# Side-chain replacements in a helical minibinder against a Comamonas DUF3168 protein

The starting design is an 86-residue minibinder that lays two helices against its target, a DUF3168 domain-containing protein from Comamonas, mostly along the target's strands.

Target sequence: MSTRFLTLAKAVEALLQQDPPVAEHVERNRSRVIPAQVPTAAVVRQGQAQVDQVAGKQQHQTWLTAVLVDCYGRAQSGGAAADEVADGVLQAVQQRMQQDPSLGKLVGGIALQGIEWDFDVDGEATACATATFYVRHATSAADLT

Starting design: MTEEEKKALRKKLRAEGDAILDAVEAVFQKREDELEAKLEELEKAGASEKEVEAQEQKLLQYSIFKAKIMDPMSKAFREQRKAVRQ

The two are predicted to dock like this:
């Protein structure tokens, strides 16, 4: 039994993994460095979740929840620079998220609210663009499902 | 200021800040309730998937706007109380 928050992260991972995947590797909550031979990756992470006032709704809570996607790209020998590769993953992620704005009816909309870039990934010629998506959804008050 | 006086001031500031935050949240919640009621109306009327999604997006965007205003307010009140401890 998973809370709705993990369920949402899994749903985003699955959406990004659908054929064709947004990146060669699509993963969730990865803590290790992406292997050097992987040219593109998208890593879904759970972000902040906060209760949005629910006066009068004692059996359910409404949440504003962030889901993050780290979009990795590596420089290609004789080809695109790392920032260009990461940009392509970011674009594909946004396009995919726009194709299912209810996330299989789990949420009431998806909004991209922030992007942070990191071009200093030591020794690997790797760029990362992290997209922050907000969603609004409910949980059971009793067990967060 | 004595430690007892500092504690009393922090308690007073906490009560005042909470009252302000509650009042602001009530105004936001009223508008959120209206947006949710509209969504329920559309669903009951059998509105198209696109119409429902558009209304859900409006509610989401309003919730984000609420958070962008209220989160810094809450932080400012916490910093005010923290300053009294020093």
């Amino acid at each position: 039994m998973s809370t709705r928050f993990l369920t949402l992260a899994k749903a985003v991972e699955a959406l990004l993994q659908q054929d064709p995947p947004v990146a060669e590797h699509v993963e969730r909550n990865r803590s290790r460095v992406i292997p050097a031979q992987v040219p593109t990756a998208a890593v879904v992470r759970q972000g902040q979740a906060q209760v949005d006032q629910v006066a009068g709704k004692q059996q359910h809570q409404t949440w504003l929840t962030a889901v993050l996607v780290d979009c990795y790209g590596r420089a290609q020998s004789g080809g695109a620079a790392a920032d260009e590769v990461a940009d392509g993953v970011l674009q594909a992620v946004q396009q995919r998220m726009q194709q299912d704005p209810s996330l299989g009816k789990l949420v009431g909309g998806i909004a991209l609210q922030g992007i942070e870039w990191d071009f200093d990934v030591d020794g690997e010629a790797t760029a990362c663009a992290t997209a922050t998506f907000y969603v609004r959804h409910a949980t059971s008050a009793a067990d967060l499902t | 200021m004595t430690e007892e006086e500092k504690k009393a001031l922090r308690k007073k500031l906490r009560a005042e800040g909470d009252a302000i935050l509650d009042a602001v949240e009530a105004v936001f919640q009223k508008r959120e309730d209206e947006l949710e009621a509209k969504l329920e109306e559309l669903e009951k009327a059998g509105a198209s998937e696109k119409e429902v999604e558009a209304q859900e997006q409006k509610l989401l965007q309003y919730s984000i706007f609420k958070a962008k205003i209220m989160d810094p307010m809450s932080k400012a009140f916490r910093e005010q109380r923290k300053a009294v401890r020093q």

On binder helix 1, E25 and Q29 rest against target Q53, E32 lies near target D52, and E36 forms salt bridges with target K57 and R136. On helix 2, L60 nestles among target G109, I110, A111, V135 and R136, while S63 hydrogen-bonds to target D52 and R136. Farther along, binder D71 reaches target Q50.

All structures and binding outcomes here are a model's predictions, not measurements.

## Trial 1: E53N+S63V

E53N+S63V ranks far below the starting design, and the model cannot place it reliably. Binder E53 only grazes target P101, whereas S63 links target D52 and R136. Valine has no hydroxyl for those bonds, making it the likelier culprit, though the replacements are not tested separately.

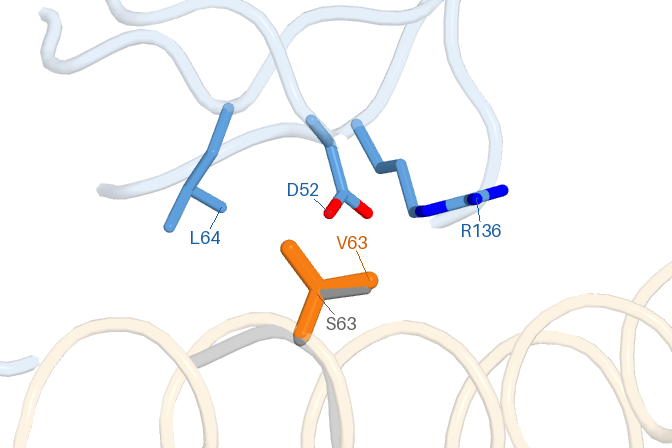
S63V overlaid on the earlier pose near target D52, L64 and R136, with the old side chain gray, the new one orange and target residues blue. Each close-up shows one of several predicted models, with close polar atoms joined by dashes; the description keeps to bonds found in a majority of the models.

## Trial 2: E36I+Q61I

With E36I+Q61I, the design is predicted to bind far worse. No dependable complex emerges. Isoleucine cannot reproduce E36's salt bridges to target K57 and R136, which probably matters more than binder Q61's faint contact with target A111 and Q113.

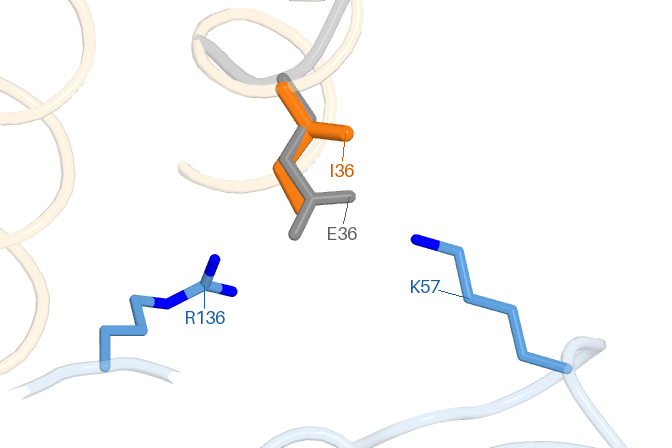
E36I overlaid on the earlier pose, beside target K57 and R136.

## Trial 3: E32Q

E32Q ranks higher and becomes the working design. The glutamate holds a negative charge close to target D52; glutamine has the same reach but is neutral, and hydrogen-bonds to that aspartate. Turning repulsion into attraction plausibly explains the gain.

Elsewhere, binder D33 gains a hydrogen bond to target Q53, binder E49 a salt bridge to target K105, and binder L60 a contact with target Y134, while binder I64 leaves target L64.

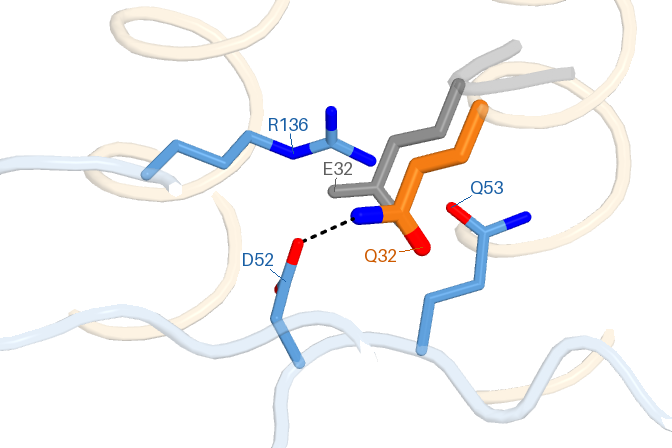
E32Q with target D52, Q53 and R136.

## Trial 4: Q32K+S63V

By the model, Q32K+S63V is far less likely to bind than the working design. Lysine might seem a natural partner for target D52, but the placement is too uncertain to tell. S63V again removes the hydroxyl between target D52 and R136, which strengthens the suspicion against it.

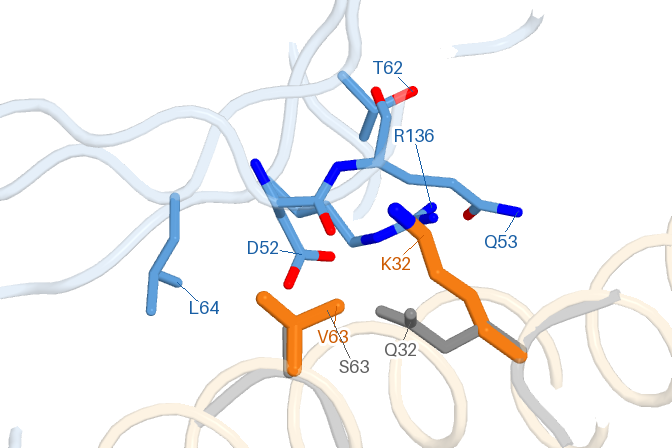
Q32K+S63V superposed on the earlier pose, around target D52, Q53, L64 and R136.

## Trial 5: E56K+S63D

The ranking falls steeply with E56K+S63D, and the binding mode is unresolved. Lysine reverses the charge of E56, which lies against target G108. Aspartate at binder position 63 could attract target R136, but would also bring a negative charge beside target D52, a possible source of the loss.

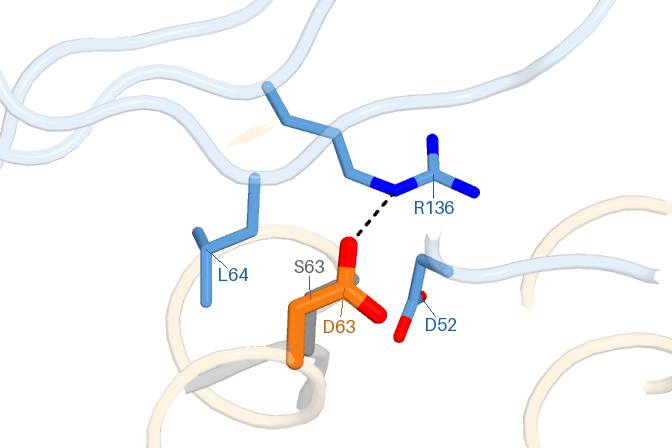
S63D with target D52, L64 and R136.

## Trial 6: E56N+D71N

E56N+D71N is predicted to bind better, and both replacements join E32Q in the working design. Binder N56 keeps the contact with target G108. Binder D71 by now only skims target Q50, and N71 restores a hydrogen bond there, although binder E49 loses its salt bridge to target K105. An amide can both donate and accept hydrogen bonds, which may suit the target glutamine, but either replacement could be responsible.

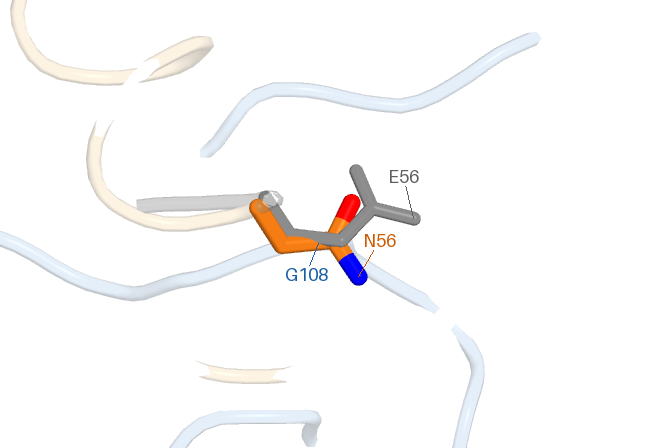
E56N beside target G108.

## Trial 7: Q57E+L60K

Q57E+L60K ranks far lower, with no trustworthy docking. Binder Q57 lightly brushes target G109 and I110, while L60 fits the largely nonpolar patch around target I110, A111 and V135. Lysine would put a positive charge into that patch, close to target R136, which is probably costly.

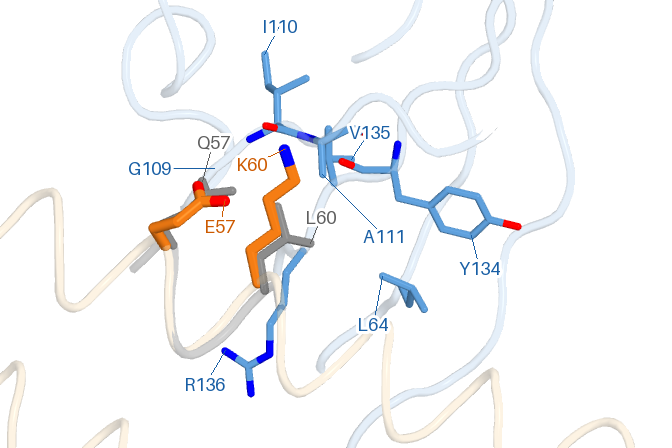
Q57E+L60K overlaid on the earlier pose, near target G109, I110, A111, V135 and R136.

## Trial 8: Q29F+S63Y

Predicted binding is much worse for Q29F+S63Y, and the model settles on no clear arrangement. Phenylalanine replaces the glutamine lying against target Q53. Tyrosine keeps a hydroxyl at binder position 63, but on a large ring that likely overshoots the space between target D52 and R136.

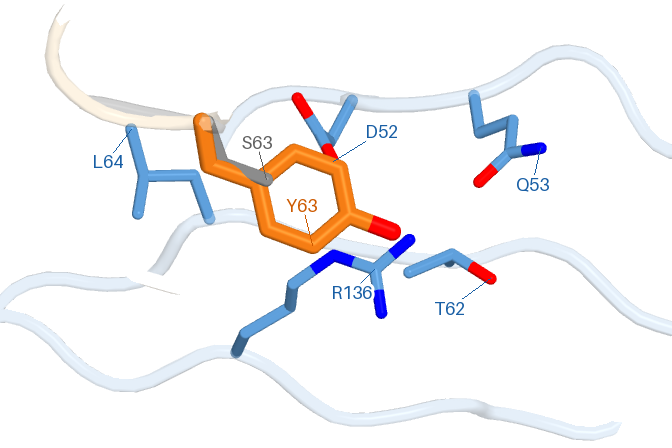
S63Y superposed on the earlier pose, among target D52, Q53, T62, L64 and R136.

## Trial 9: E36S+L60A

E36S+L60A is far less likely to bind, according to the model, which leaves its position uncertain. Both replacements shorten side chains that meet target R136. Serine gives up the salt bridge, and alanine presumably leaves much of the leucine's patch uncovered.

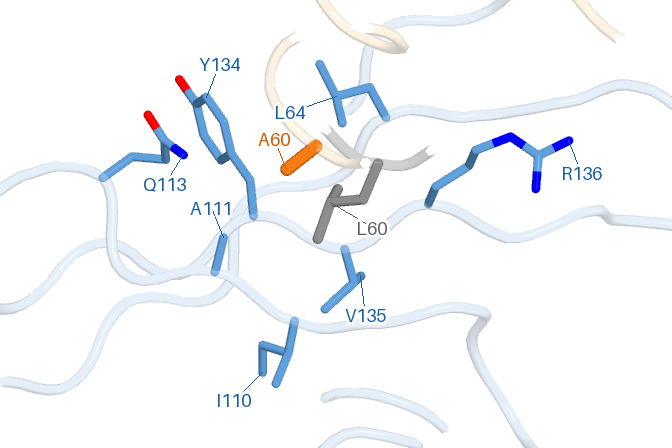
L60A with target I110, A111, Y134, V135 and R136.

## Trial 10: Q32N+L60W

The pair Q32N+L60W drops far down the ranking and yields no convincing complex. Asparagine may be too short to keep Q32's hydrogen bond to target D52. Tryptophan is hydrophobic, but may be too bulky for the leucine's place between target G109 and V135.

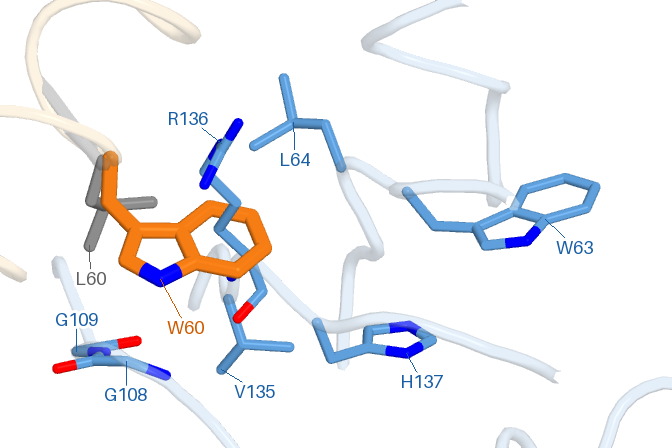
L60W overlaid on the earlier pose, near target W63, G109, V135 and R136.

## Trial 11: Q29N

Q29N ranks about the same, so the working design keeps Q29. The glutamine leans on target Q53, while the shorter asparagine makes only glancing contact with target D52 and Q53. That packing seems to contribute little.

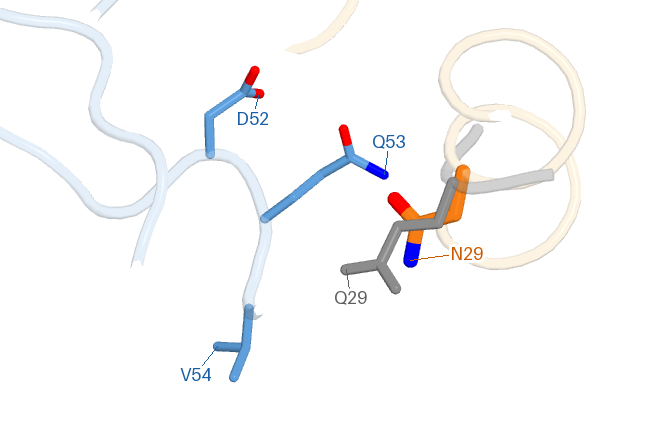
Q29N with target D52, Q53 and V54.

## Trial 12: L59Y+N71K

L59Y+N71K is predicted to bind far worse. Locally it looks attractive: tyrosine keeps the leucine's contact with target R136 and adds a hydrogen bond, and lysine bonds to target Q48 as well as Q50. However, binder E36 loses its salt bridge to target R136, and the new bonds may not repay that loss.

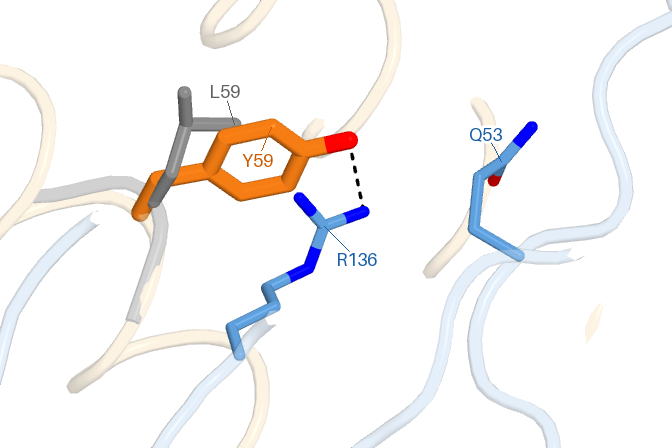
L59Y with target Q53 and R136.

## Trial 13: Q32M+L59F

The model ranks Q32M+L59F far lower and cannot dock it with any certainty. Methionine lacks the amide that bonds to target D52, and phenylalanine puts a rigid ring where leucine rests on target R136. Either could do the damage.

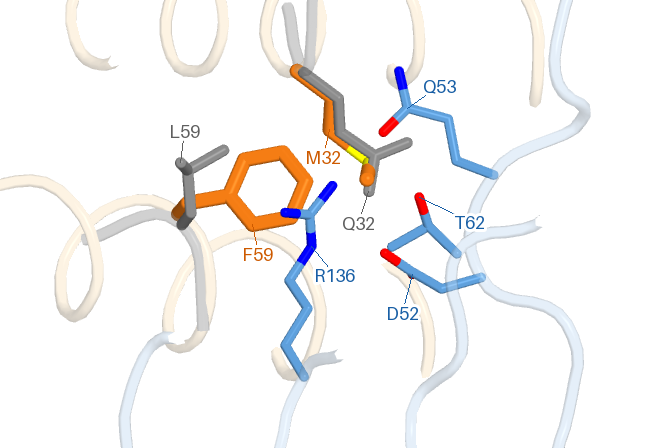
Q32M+L59F superposed on the earlier pose, with target D52, Q53, T62 and R136.

## Trial 14: Q32R+N71S

Q32R+N71S ranks lower than the working design. In place of the glutamine's hydrogen bond, arginine forms a salt bridge with target D52 and bonds to its backbone, but also approaches the positive target R136. Serine loses N71's hydrogen bond to target Q50. The repulsion, the lost bond or both may outweigh the new salt bridge.

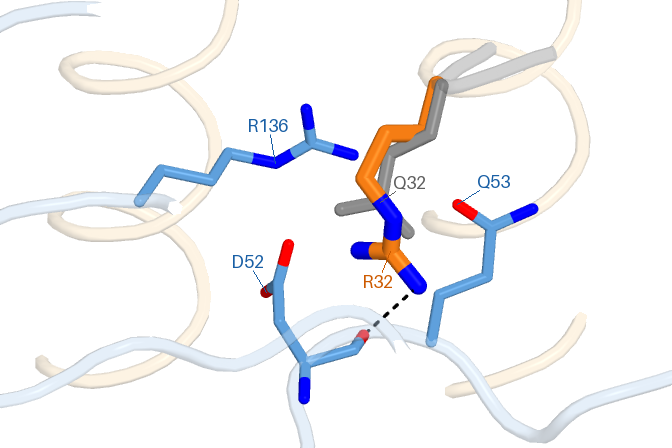
Q32R with target D52, Q53 and R136.

## Trial 15: E36H+L60V

For E36H+L60V, computed binding is far worse and the orientation is unreliable. Histidine, mostly uncharged, is a poor substitute for the glutamate paired with target R136. Valine is nonpolar but shorter than leucine, and may not reach across the patch at target I110 and V135.

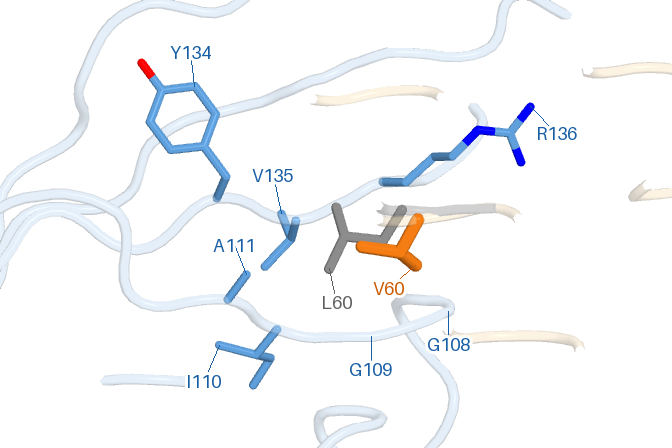
L60V overlaid on the earlier pose, against target G109, I110, A111, V135 and R136.

## Trial 16: S63H+N71L

S63H+N71L comes out far lower in the ranking. Histidine keeps a hydrogen bond to target R136 and touches target L64, but merely presses against target D52, where serine forms a bond. Leucine likewise meets target Q50 without bonding.

Binder K66 also loses its bond to the backbone of target D52. Binder E25 gains packing and a backbone hydrogen bond with target Q53, but comes near the like charge of target D52. The pair appears to disturb the polar network around that aspartate.

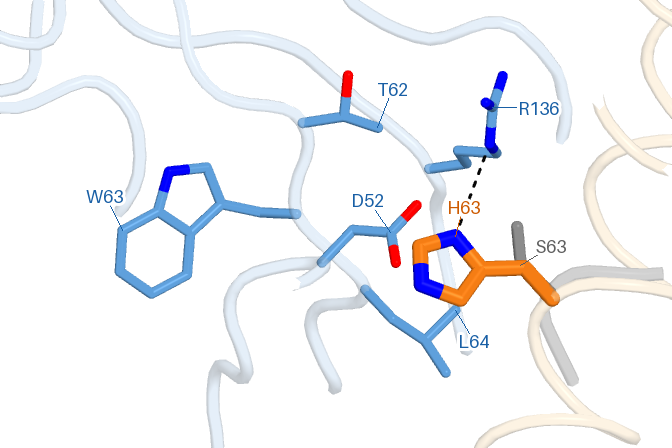
S63H with target D52, T62, W63, L64 and R136.

## Trial 17: E16K

E16K is predicted to bind better and is carried forward. Neither glutamate nor lysine at this helix 1 position makes a lasting contact with the target, so the contacts do not explain the gain.

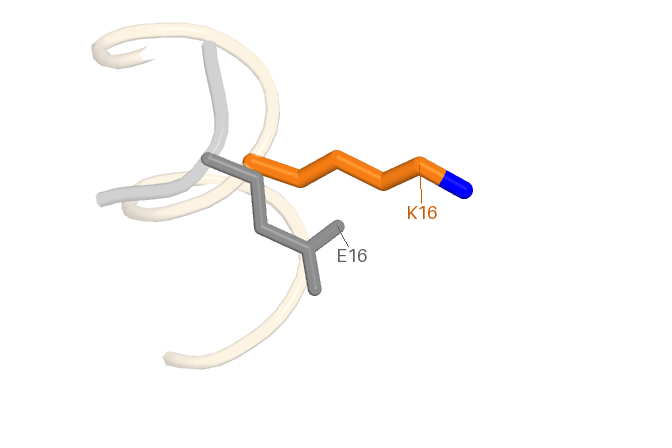
E16K, with no target residue close enough to draw.

## The final design: E16K+E32Q+E56N+D71N

The best design carries E16K+E32Q+E56N+D71N. It ranks far above the start, and its interface is predicted with confidence.

Final sequence: MTEEEKKALRKKLRAKGDAILDAVEAVFQKRQDELEAKLEELEKAGASEKEVEAQNQKLLQYSIFKAKIMNPMSKAFREQRKAVRQ

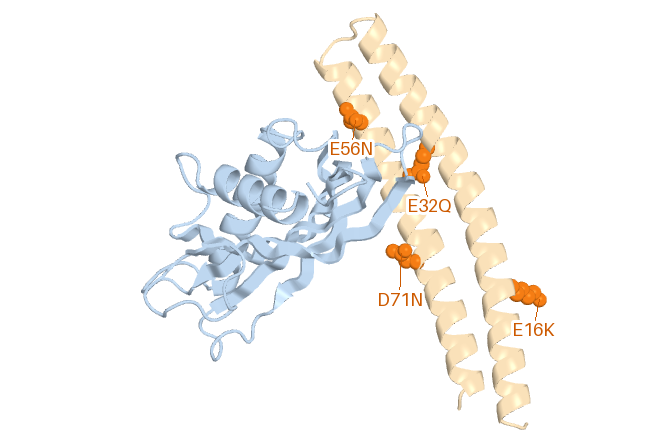
The final complex, with the target pale blue, the binder pale orange and the side chains of E16K+E32Q+E56N+D71N as orange spheres.

## What this target wants from a binder

The predictions favor an interface centered on binder L60 and S63: a medium-sized aliphatic side chain on the patch around target I110 and V135, and a small hydroxyl between target D52 and R136. They also favor keeping binder E36 as the acidic partner of target R136, with binder L59 alongside. Every variant altering these positions ranks far lower, though always with a second replacement, so their individual importance is inferred.

Around that center, the predictions favor neutral amides. Glutamine at binder position 32 is the clearest case, probably because an acid there faces target D52 while a base can run into target R136. Asparagines at binder positions 56 and 71, against target G108 and Q50, help as a pair. Binder position 29 tolerates a shorter amide, and lysine is preferred to glutamate at position 16, outside the interface.

By the model, the things to avoid in the binder are charge at position 32, aromatic rings at 59, a smaller, bulkier or charged residue at 60, anything larger than serine at 63, and losing the salt bridge from 36.